The target is a Nudix hydrolase domain-containing protein from Actinomycetes.

Target sequence: MAAYAVCVRDGRMLLARWVARDGARRWTLPGGGMEHGEDPYDTVVREAEEETGYTVEPVALLGLDSIRRAYPRPLGSQADFHGLRIVYEGRVTRGELRHETGGSTDMAAWHPLEAVPGLERVGLVDVGLRLWRERPAAGRAATDDGTPCLPREMNEE

Starting minibinder: GRHAESGTLYLKSAKTGNTFLALLLTSPDGYDIILSEPITEEEKEEVLEFLYDVMDIDPEDVKFILV

Co-folded model of the target and the binder:
Amino acid sequence: MAAYAVCVRDGRMLLARWVARDGARRWTLPGGGMEHGEDPYDTVVREAEEETGYTVEPVALLGLDSIRRAYPRPLGSQADFHGLRIVYEGRVTRGELRHETGGSTDMAAWHPLEAVPGLERVGLVDVGLRLWRERPAAGRAATDDGTPCLPREMNEE
Amino acid sequence: GRHAESGTLYLKSAKTGNTFLALLLTSPDGYDIILSEPITEEEKEEVLEFLYDVMDIDPEDVKFILV
């Protein structure tokens, strides 16, 4: 499981830039994987501080995003990962913007909302924006047909 | 921080014929694969291959834990 924050201030969205092992760099939401026994609220606070330098307060639950990652192998072996992404609305309450060192992200920045579609980004950013804009009553991030929003977004990391 | 997600992993090995459940957990120093029953070295390699190819996780950051 993982927890993330959508932080919007003055028409700008707070993002962190993820660095893949092959060196590709893509913008994502502040947040990350939950440690064992960690509350998802505390995950957002911890990861956002590490990635951005800010104290981010979760102020609303926007929704849940169920993800599946499959590994079909020719000739038989199968692997199937199922994760849950908890998406909060976050508010910056303290700190100064800084870039993470020694972690999975290398930069943090405020991006104008209208500029976000032009960024090299992971699908989670679009999930977060949709949840933030639409605020669905049940917090559902999956596709309209109920299928989890997994294959293309997962593969476009 | 660590951006990869925690979750459940089902694996069916064509090599051993076994199906097993693992938990993938984030830790301060990497990732833990939690097992309720021992798996073979071949099966461990299949888990590591999945984590590398699909999850962008370095095998050197992974620890197997039998509970």

All structures and binding effects described here are computed predictions, not measurements.

## Variant 1: p.Glu5Pro

Is the binder substitution p.Glu5Pro worth synthesizing if the goal is tighter binding?

Result: Likely yes; it is predicted to bind better and becomes the working design. In the binder's N-terminal loop, Glu5 forms salt bridges with target Arg69 and Arg85. Proline gives these up and rests against target Ile67 and Phe81. Nonpolar packing, perhaps helped by a stiffer loop, seems to outweigh the charge pairing.

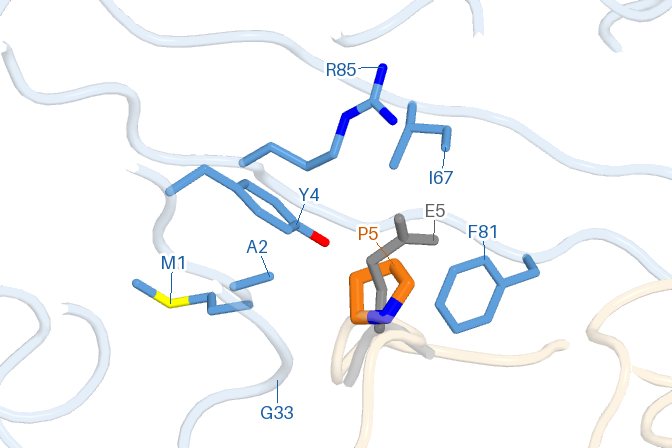
The p.Glu5Pro site, with the old side chain gray, the new one orange, and target residues including Ile67, Phe81 and Arg85 blue. Each close-up shows one of several predicted models, with close polar atoms joined by dashes; the text follows the consensus of the predictions, so the two can differ.

## Variant 2: p.Gly1Phe + p.Phe50Asn

Does p.Gly1Phe + p.Phe50Asn retain less affinity than the working design?

Result: Yes, it is predicted to retain far less. Binder Gly1 hydrogen-bonds through its backbone to target Glu100 and Ser104, while Phe50, on the binder's helix, lies against target Tyr71, Ala79 and Phe81. The variant cannot be placed reliably on the target. Crowding at the terminus or a polar amide in that hydrophobic patch could be responsible.

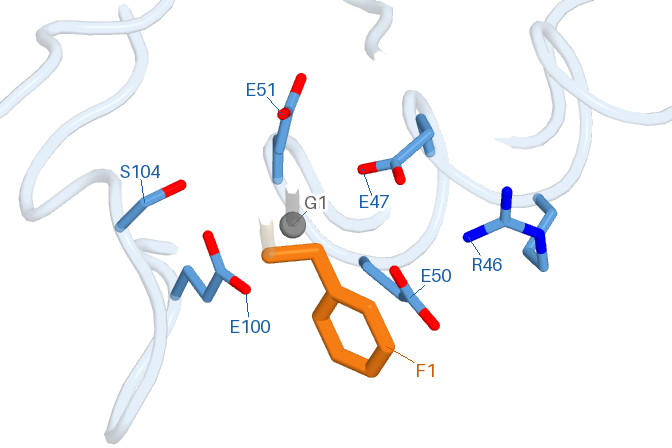
The p.Gly1Phe site with target Glu50, Glu100 and Ser104.

## Variant 3: p.Ser6Tyr + p.Phe50Gln

For binding, is p.Ser6Tyr + p.Phe50Gln an upgrade or a downgrade?

Result: A large predicted downgrade. The binder's loop residue Ser6 sits against target Met1 and hydrogen-bonds to the backbones of Met1 and Met34. Tyrosine may be too large there, and glutamine lacks the ring that binder Phe50 uses for packing. No trustworthy bound structure emerges, so both explanations are inferences.

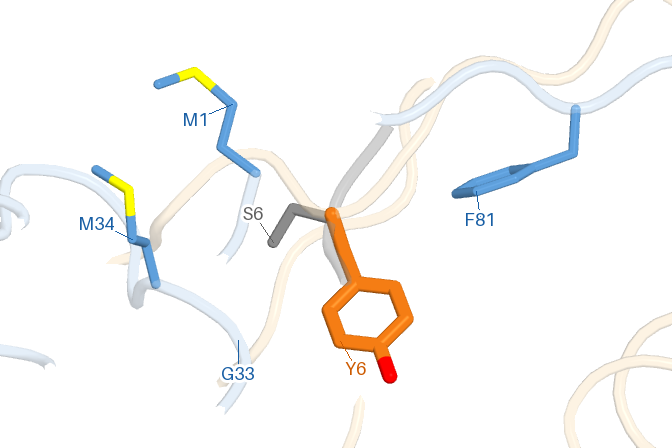
The p.Ser6Tyr site, laid onto the earlier design's pose, with target Met1, Gly33 and Met34.

## Variant 4: p.Thr26Val + p.Pro28Met

Does p.Thr26Val + p.Pro28Met help or hurt?

Result: Neither; predicted binding is about the same, and the working design stands. On the binder's second strand, Val26 keeps threonine's contacts with target Gly33 and Glu35 and adds Met34. In the following loop, Met28 only grazes target Glu35, where proline rests firmly. A gain and a loss may cancel.

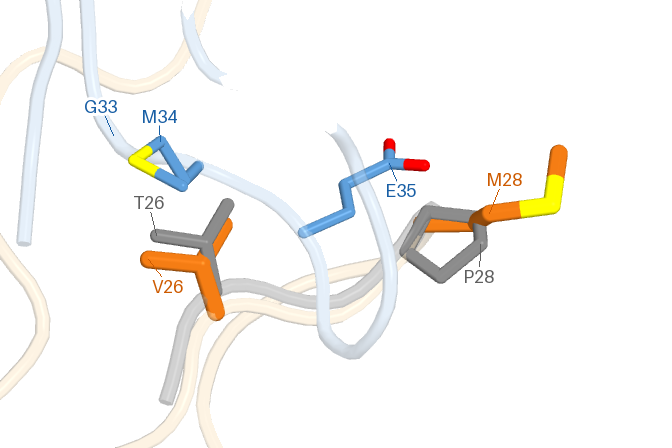
The p.Thr26Val + p.Pro28Met sites with target Gly33, Met34 and Glu35.

## Variant 5: p.Tyr52Phe

Is p.Tyr52Phe worth making for tighter binding?

Result: Probably not; computed binding looks unchanged, so Tyr52 stays. Either ring at this binder helix position leans on target Arg21, although the variant lacks a backbone hydrogen bond to that residue. The tyrosine hydroxyl appears dispensable in this design.

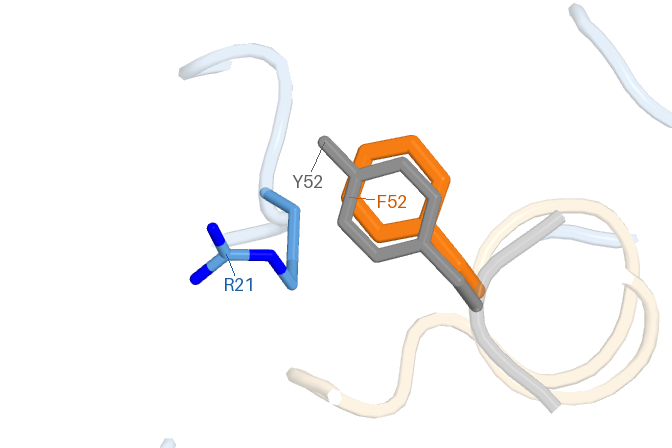
The p.Tyr52Phe site with target Arg21.

## Variant 6: p.Asp53Phe + p.Met55Phe

Does p.Asp53Phe + p.Met55Phe hold less affinity than the working design?

Result: No, it is expected to hold about the same, and it is not adopted. On the binder's helix, Phe53 still touches target Tyr71 but cannot make aspartate's hydrogen bond to it. Binder Phe55 keeps methionine's contact with target Phe81 and loses Arg69. The added aromatic bulk brings no evident net benefit.

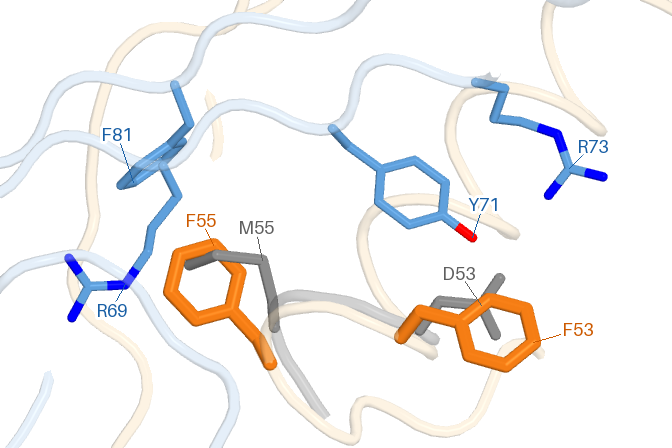
The p.Asp53Phe + p.Met55Phe sites with target Arg69, Tyr71 and Phe81.

## Variant 7: p.Leu11Val + p.Phe50Asn

Is p.Leu11Val + p.Phe50Asn an upgrade or a downgrade?

Result: A steep downgrade in modelled binding. Leu11, on the binder's first strand, contacts target Ser77 and Ala79, and binder Phe50 covers target Tyr71, Ala79 and Phe81. Shortening one and making the other polar plausibly strips the cover from this surface, though the variant's placement is too uncertain to show it.

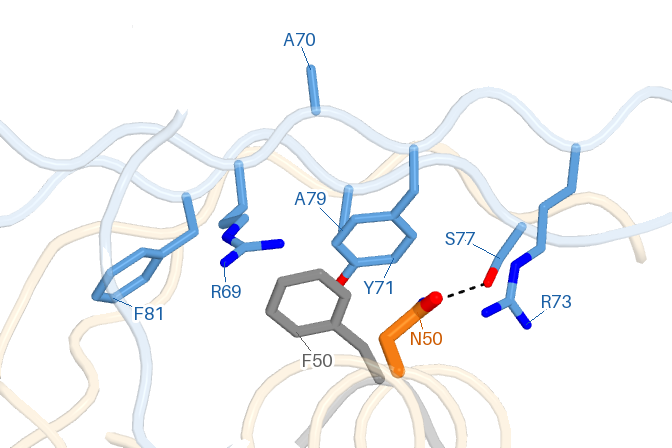
The p.Phe50Asn site with target Tyr71, Ala79 and Phe81.

## Variant 8: p.Ser6Thr + p.Ala14Leu

Does p.Ser6Thr + p.Ala14Leu help or hurt?

Result: It hurts predicted binding. Binder Thr6 stays against target Met1, but serine's hydrogen bond to the target Met34 backbone gives way to one with Met1. Leu14, in a binder loop, meets target Gly76 just as alanine does. Binder Thr26 and Pro28 lose packing against target Gly33 and Glu35, respectively, suggesting that extra bulk at either site shifts the fit.

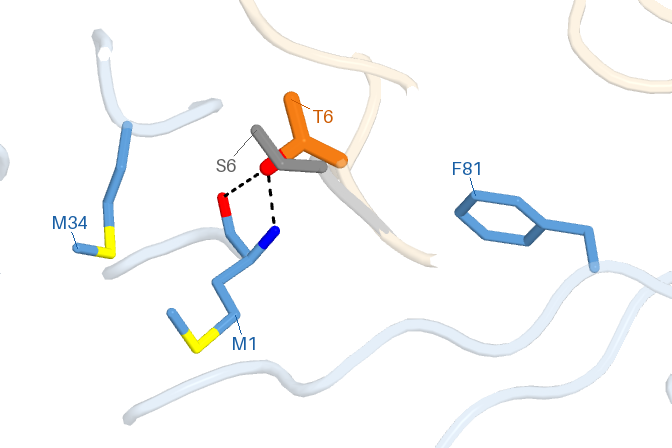
The p.Ser6Thr site with target Met1, Met34 and Phe81.

## Variant 9: p.Thr26Val + p.Glu49Asp

Is p.Thr26Val + p.Glu49Asp worth synthesizing for tighter binding?

Result: Likely yes; predicted binding improves, and both substitutions enter the working design. Binder Val26 adds contact with target Met34 and a backbone hydrogen bond with His36. On the binder's helix, the shorter Asp49 gives up glutamate's packing on target Tyr71 and salt bridge with Arg73. The new backbone bond may explain the gain, but Val26 brings neither that bond nor an improvement in variant 4, so valine alone cannot take the credit.

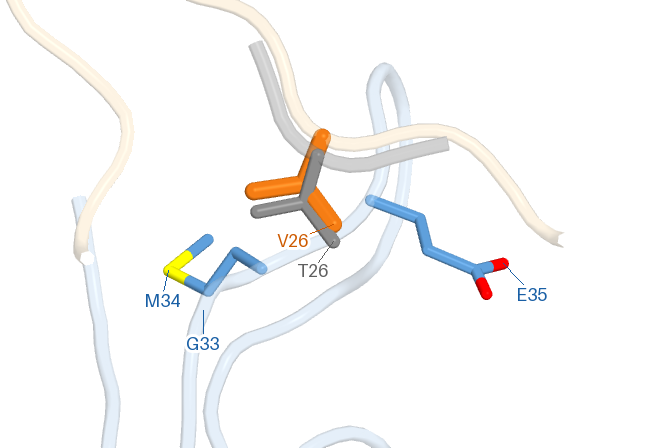
The p.Thr26Val site with target Gly33, Met34 and Glu35.

## Variant 10: p.Leu11Val + p.Phe50Leu

Does p.Leu11Val + p.Phe50Leu retain less affinity than the working design?

Result: Yes, much less, by prediction. Binder Val11 only brushes target Ala79, which Leu11 packs against. Binder Leu50 reaches Ala79 but loses target Tyr71 and Phe81, and binder Leu24 also parts from Phe81. Both replacements are hydrophobic, so reach and shape appear to matter too.

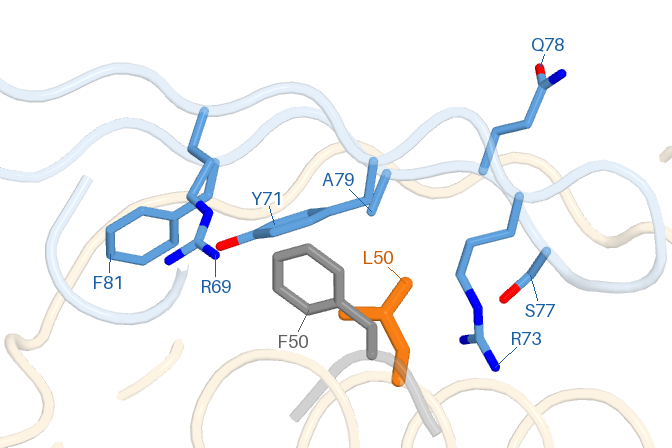
The p.Phe50Leu site with target Tyr71, Ala79 and Phe81.

## Variant 11: p.Ala14Ser + p.Tyr52Glu

For binding, is p.Ala14Ser + p.Tyr52Glu an upgrade or a downgrade?

Result: A predicted downgrade. Binder Ser14 keeps the contact with target Gly76, and binder Glu52 stays against target Arg21 while adding a salt bridge to it. These contacts do not explain the loss. In general, an exposed ion pair may not repay the cost of shedding water.

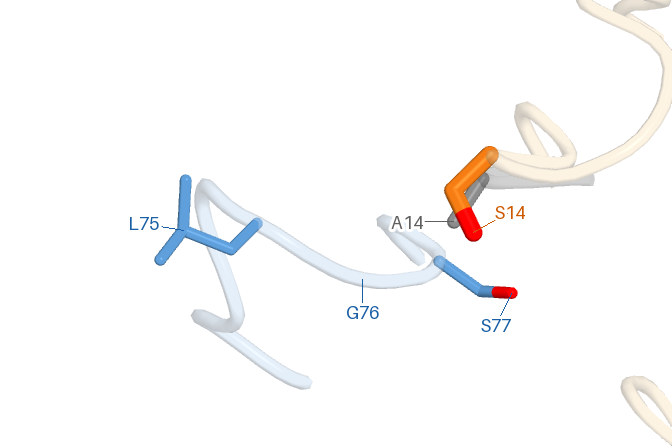
The p.Ala14Ser site with target Leu75, Gly76 and Ser77.

## Variant 12: p.His3Phe + p.Asp49Gly

Does p.His3Phe + p.Asp49Gly help or hurt?

Result: It hurts computed binding badly. Binder His3 nestles against target Tyr4 and Thr28 and hydrogen-bonds to the Gly31 backbone. Phenylalanine, whose ring cannot make that bond, lies on target Trp18 instead, and binder Gly1 and Arg2 lose polar contacts. Neither residue at binder position 49 holds the target steadily, but glycine could weaken the helix.

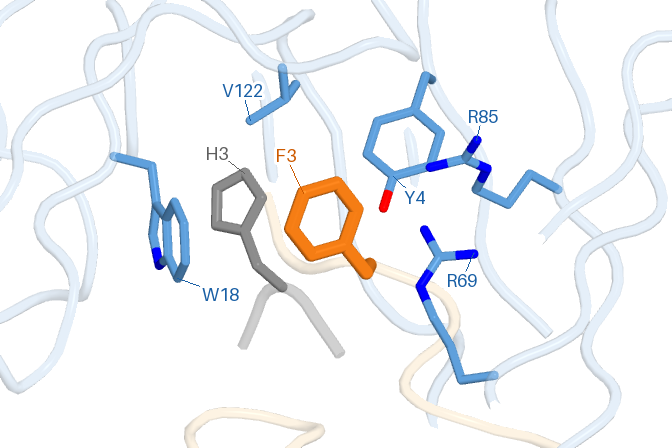
The p.His3Phe site, with the old binder laid onto the new pose, near target Tyr4 and Trp18.

## Variant 13: p.His3Lys + p.Ala14Gly

If the goal is tighter binding, is p.His3Lys + p.Ala14Gly worth making?

Result: Likely yes; it is expected to bind better and becomes the working design. Binder Lys3 trades histidine's contacts for a backbone pairing with target Gly33. Binder Arg2 releases target Gly33 and Glu35 and engages Thr28. Binder Gly14 merely skims the target loop around Gly76, where alanine packs. A reseated N-terminus or a more flexible loop at position 14 could supply the gain.

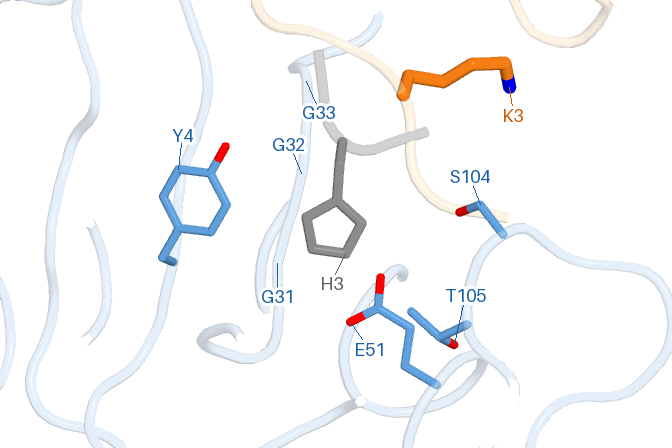
The p.His3Lys site with target Tyr4, Gly31 and Gly33.

## Variant 14: p.Thr8Asn + p.Met55Phe

Does p.Thr8Asn + p.Met55Phe keep less affinity than the working design?

Result: Yes, its predicted affinity is far lower. Binder Asn8 preserves the backbone pairing with target His82, and binder Phe55 still meets target Phe81. However, binder Tyr52 loses a hydrogen bond to target Arg21, and binder Asp53 leaves target Tyr71. Since Phe55 is tolerated in variant 6, suspicion falls on asparagine, a poorer strand former than threonine, but the backgrounds differ.

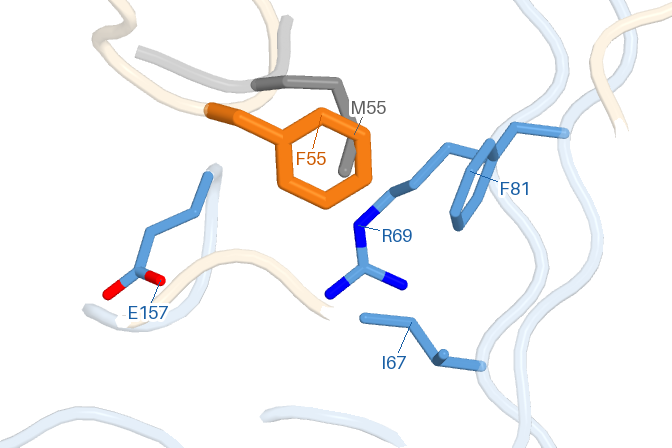
The p.Met55Phe site with target Ile67, Arg69 and Phe81.

## Variant 15: p.Leu11Met + p.Ser27Met

Is p.Leu11Met + p.Ser27Met an upgrade or a downgrade?

Result: An upgrade in modelled binding, and both substitutions are carried forward. Binder Met11 covers target Ala79 as leucine does, while its neighbor Lys12 gains packing against target Gln78. In the binder loop, Met27, like serine, makes only glancing contact near target Glu35. These modest changes do not clearly account for the gain.

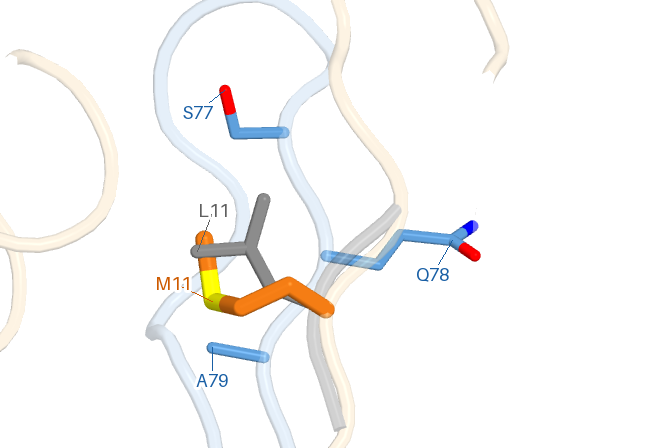
The p.Leu11Met site with target Ser77, Gln78 and Ala79.

## Variant 16: p.Gly1Arg + p.Gly14Ser

Does p.Gly1Arg + p.Gly14Ser help or hurt?

Result: It is predicted to hurt. The backbone of binder residue 1 switches its hydrogen bond from target Glu100 to Glu50, and binder Ser14 settles onto target Gly76. Binder Lys3 gains a salt bridge with target Glu35, but Lys12 loses packing on target Gln78 and Tyr52 loses hydrogen bonding to target Arg21. Glycine at either site may allow a better overall fit.

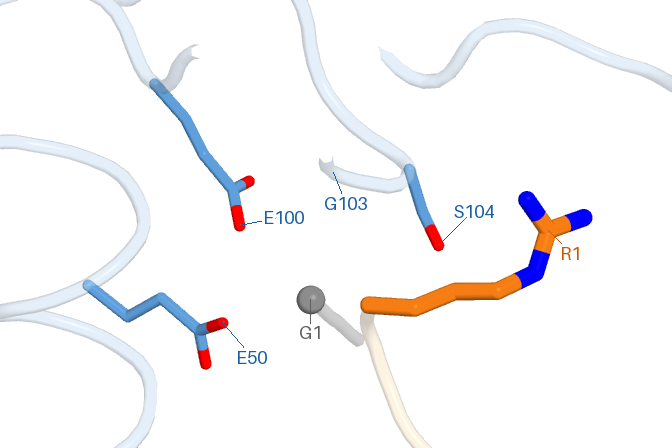
The p.Gly1Arg site with target Glu50, Glu100 and Ser104.

## Variant 17: p.Tyr10Gln + p.Phe50Ala

Is p.Tyr10Gln + p.Phe50Ala worth synthesizing for tighter binding?

Result: No, it is predicted to bind worse. Binder Gln10 maintains the strand's backbone pairing with target Asp80. Binder Ala50 touches target Arg73 in place of Tyr71, Ala79 and Phe81, making the missing ring the likelier cause. The drop is milder than in the other Phe50 variants, so side-chain size alone does not order these results.

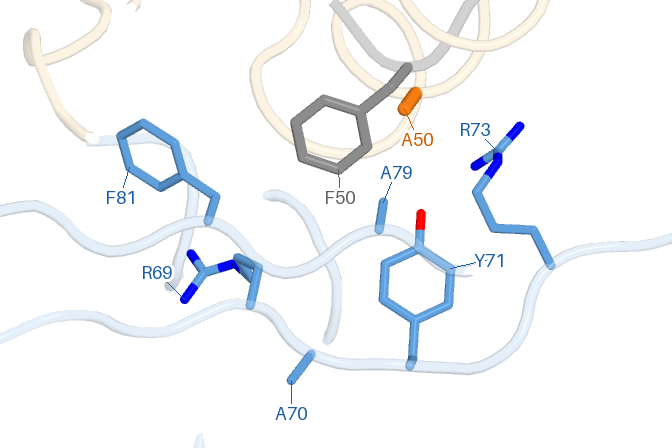
The p.Phe50Ala site with target Tyr71, Arg73, Ala79 and Phe81.

## The best design

Variant 15 is the best overall, with a confidently modelled interface and far better predicted binding than the start. It carries p.His3Lys + p.Glu5Pro + p.Leu11Met + p.Ala14Gly + p.Thr26Val + p.Ser27Met + p.Glu49Asp.

Final sequence: GRKAPSGTLYMKSGKTGNTFLALLLVMPDGYDIILSEPITEEEKEEVLDFLYDVMDIDPEDVKFILV

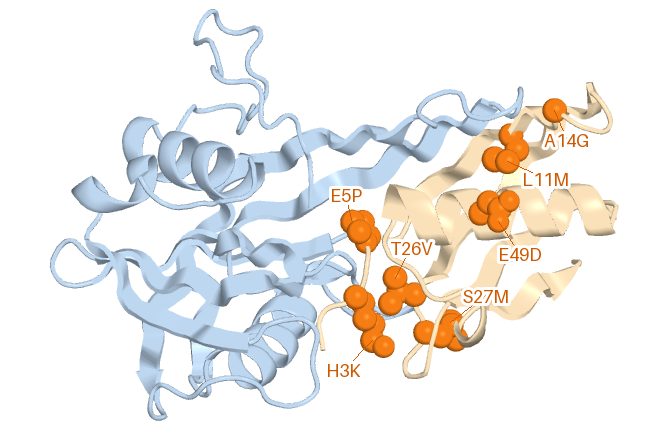
The final complex, with the target pale blue, the binder pale orange, and side chains that differ from the start as orange spheres.

## What this target wants

The predictions favor a binder that pairs backbone to backbone with the target: binder positions 8, 10 and 12 with target His82, Asp80 and Gln78, and binder Val26 with target His36. Hydrophobic side chains flank this pairing. Binder Phe50 spans target Tyr71, Ala79 and Phe81, supported by binder Leu9, Leu24, Met55 and a long residue, leucine or methionine, at 11. An aromatic ring at binder position 52 suits target Arg21.

At the binder's N-terminus, the favored arrangement has Gly1 bonded to target Glu100, Arg2 reaching target Thr28 and Glu51, and the Lys3 backbone paired with target Gly33. Proline at 5 is the only improvement traced to a single substitution.

The predictions argue against replacing binder Phe50 or Gly1, enlarging Ser6, or placing phenylalanine at 3, asparagine at 8, valine at 11, serine or leucine at 14, or glutamate at 52, although each warning comes from paired substitutions. They also give little reason to chase salt bridges: predicted binding improves in variants that lose them at binder positions 5 and 49, and falls in one that gains a bridge at 52.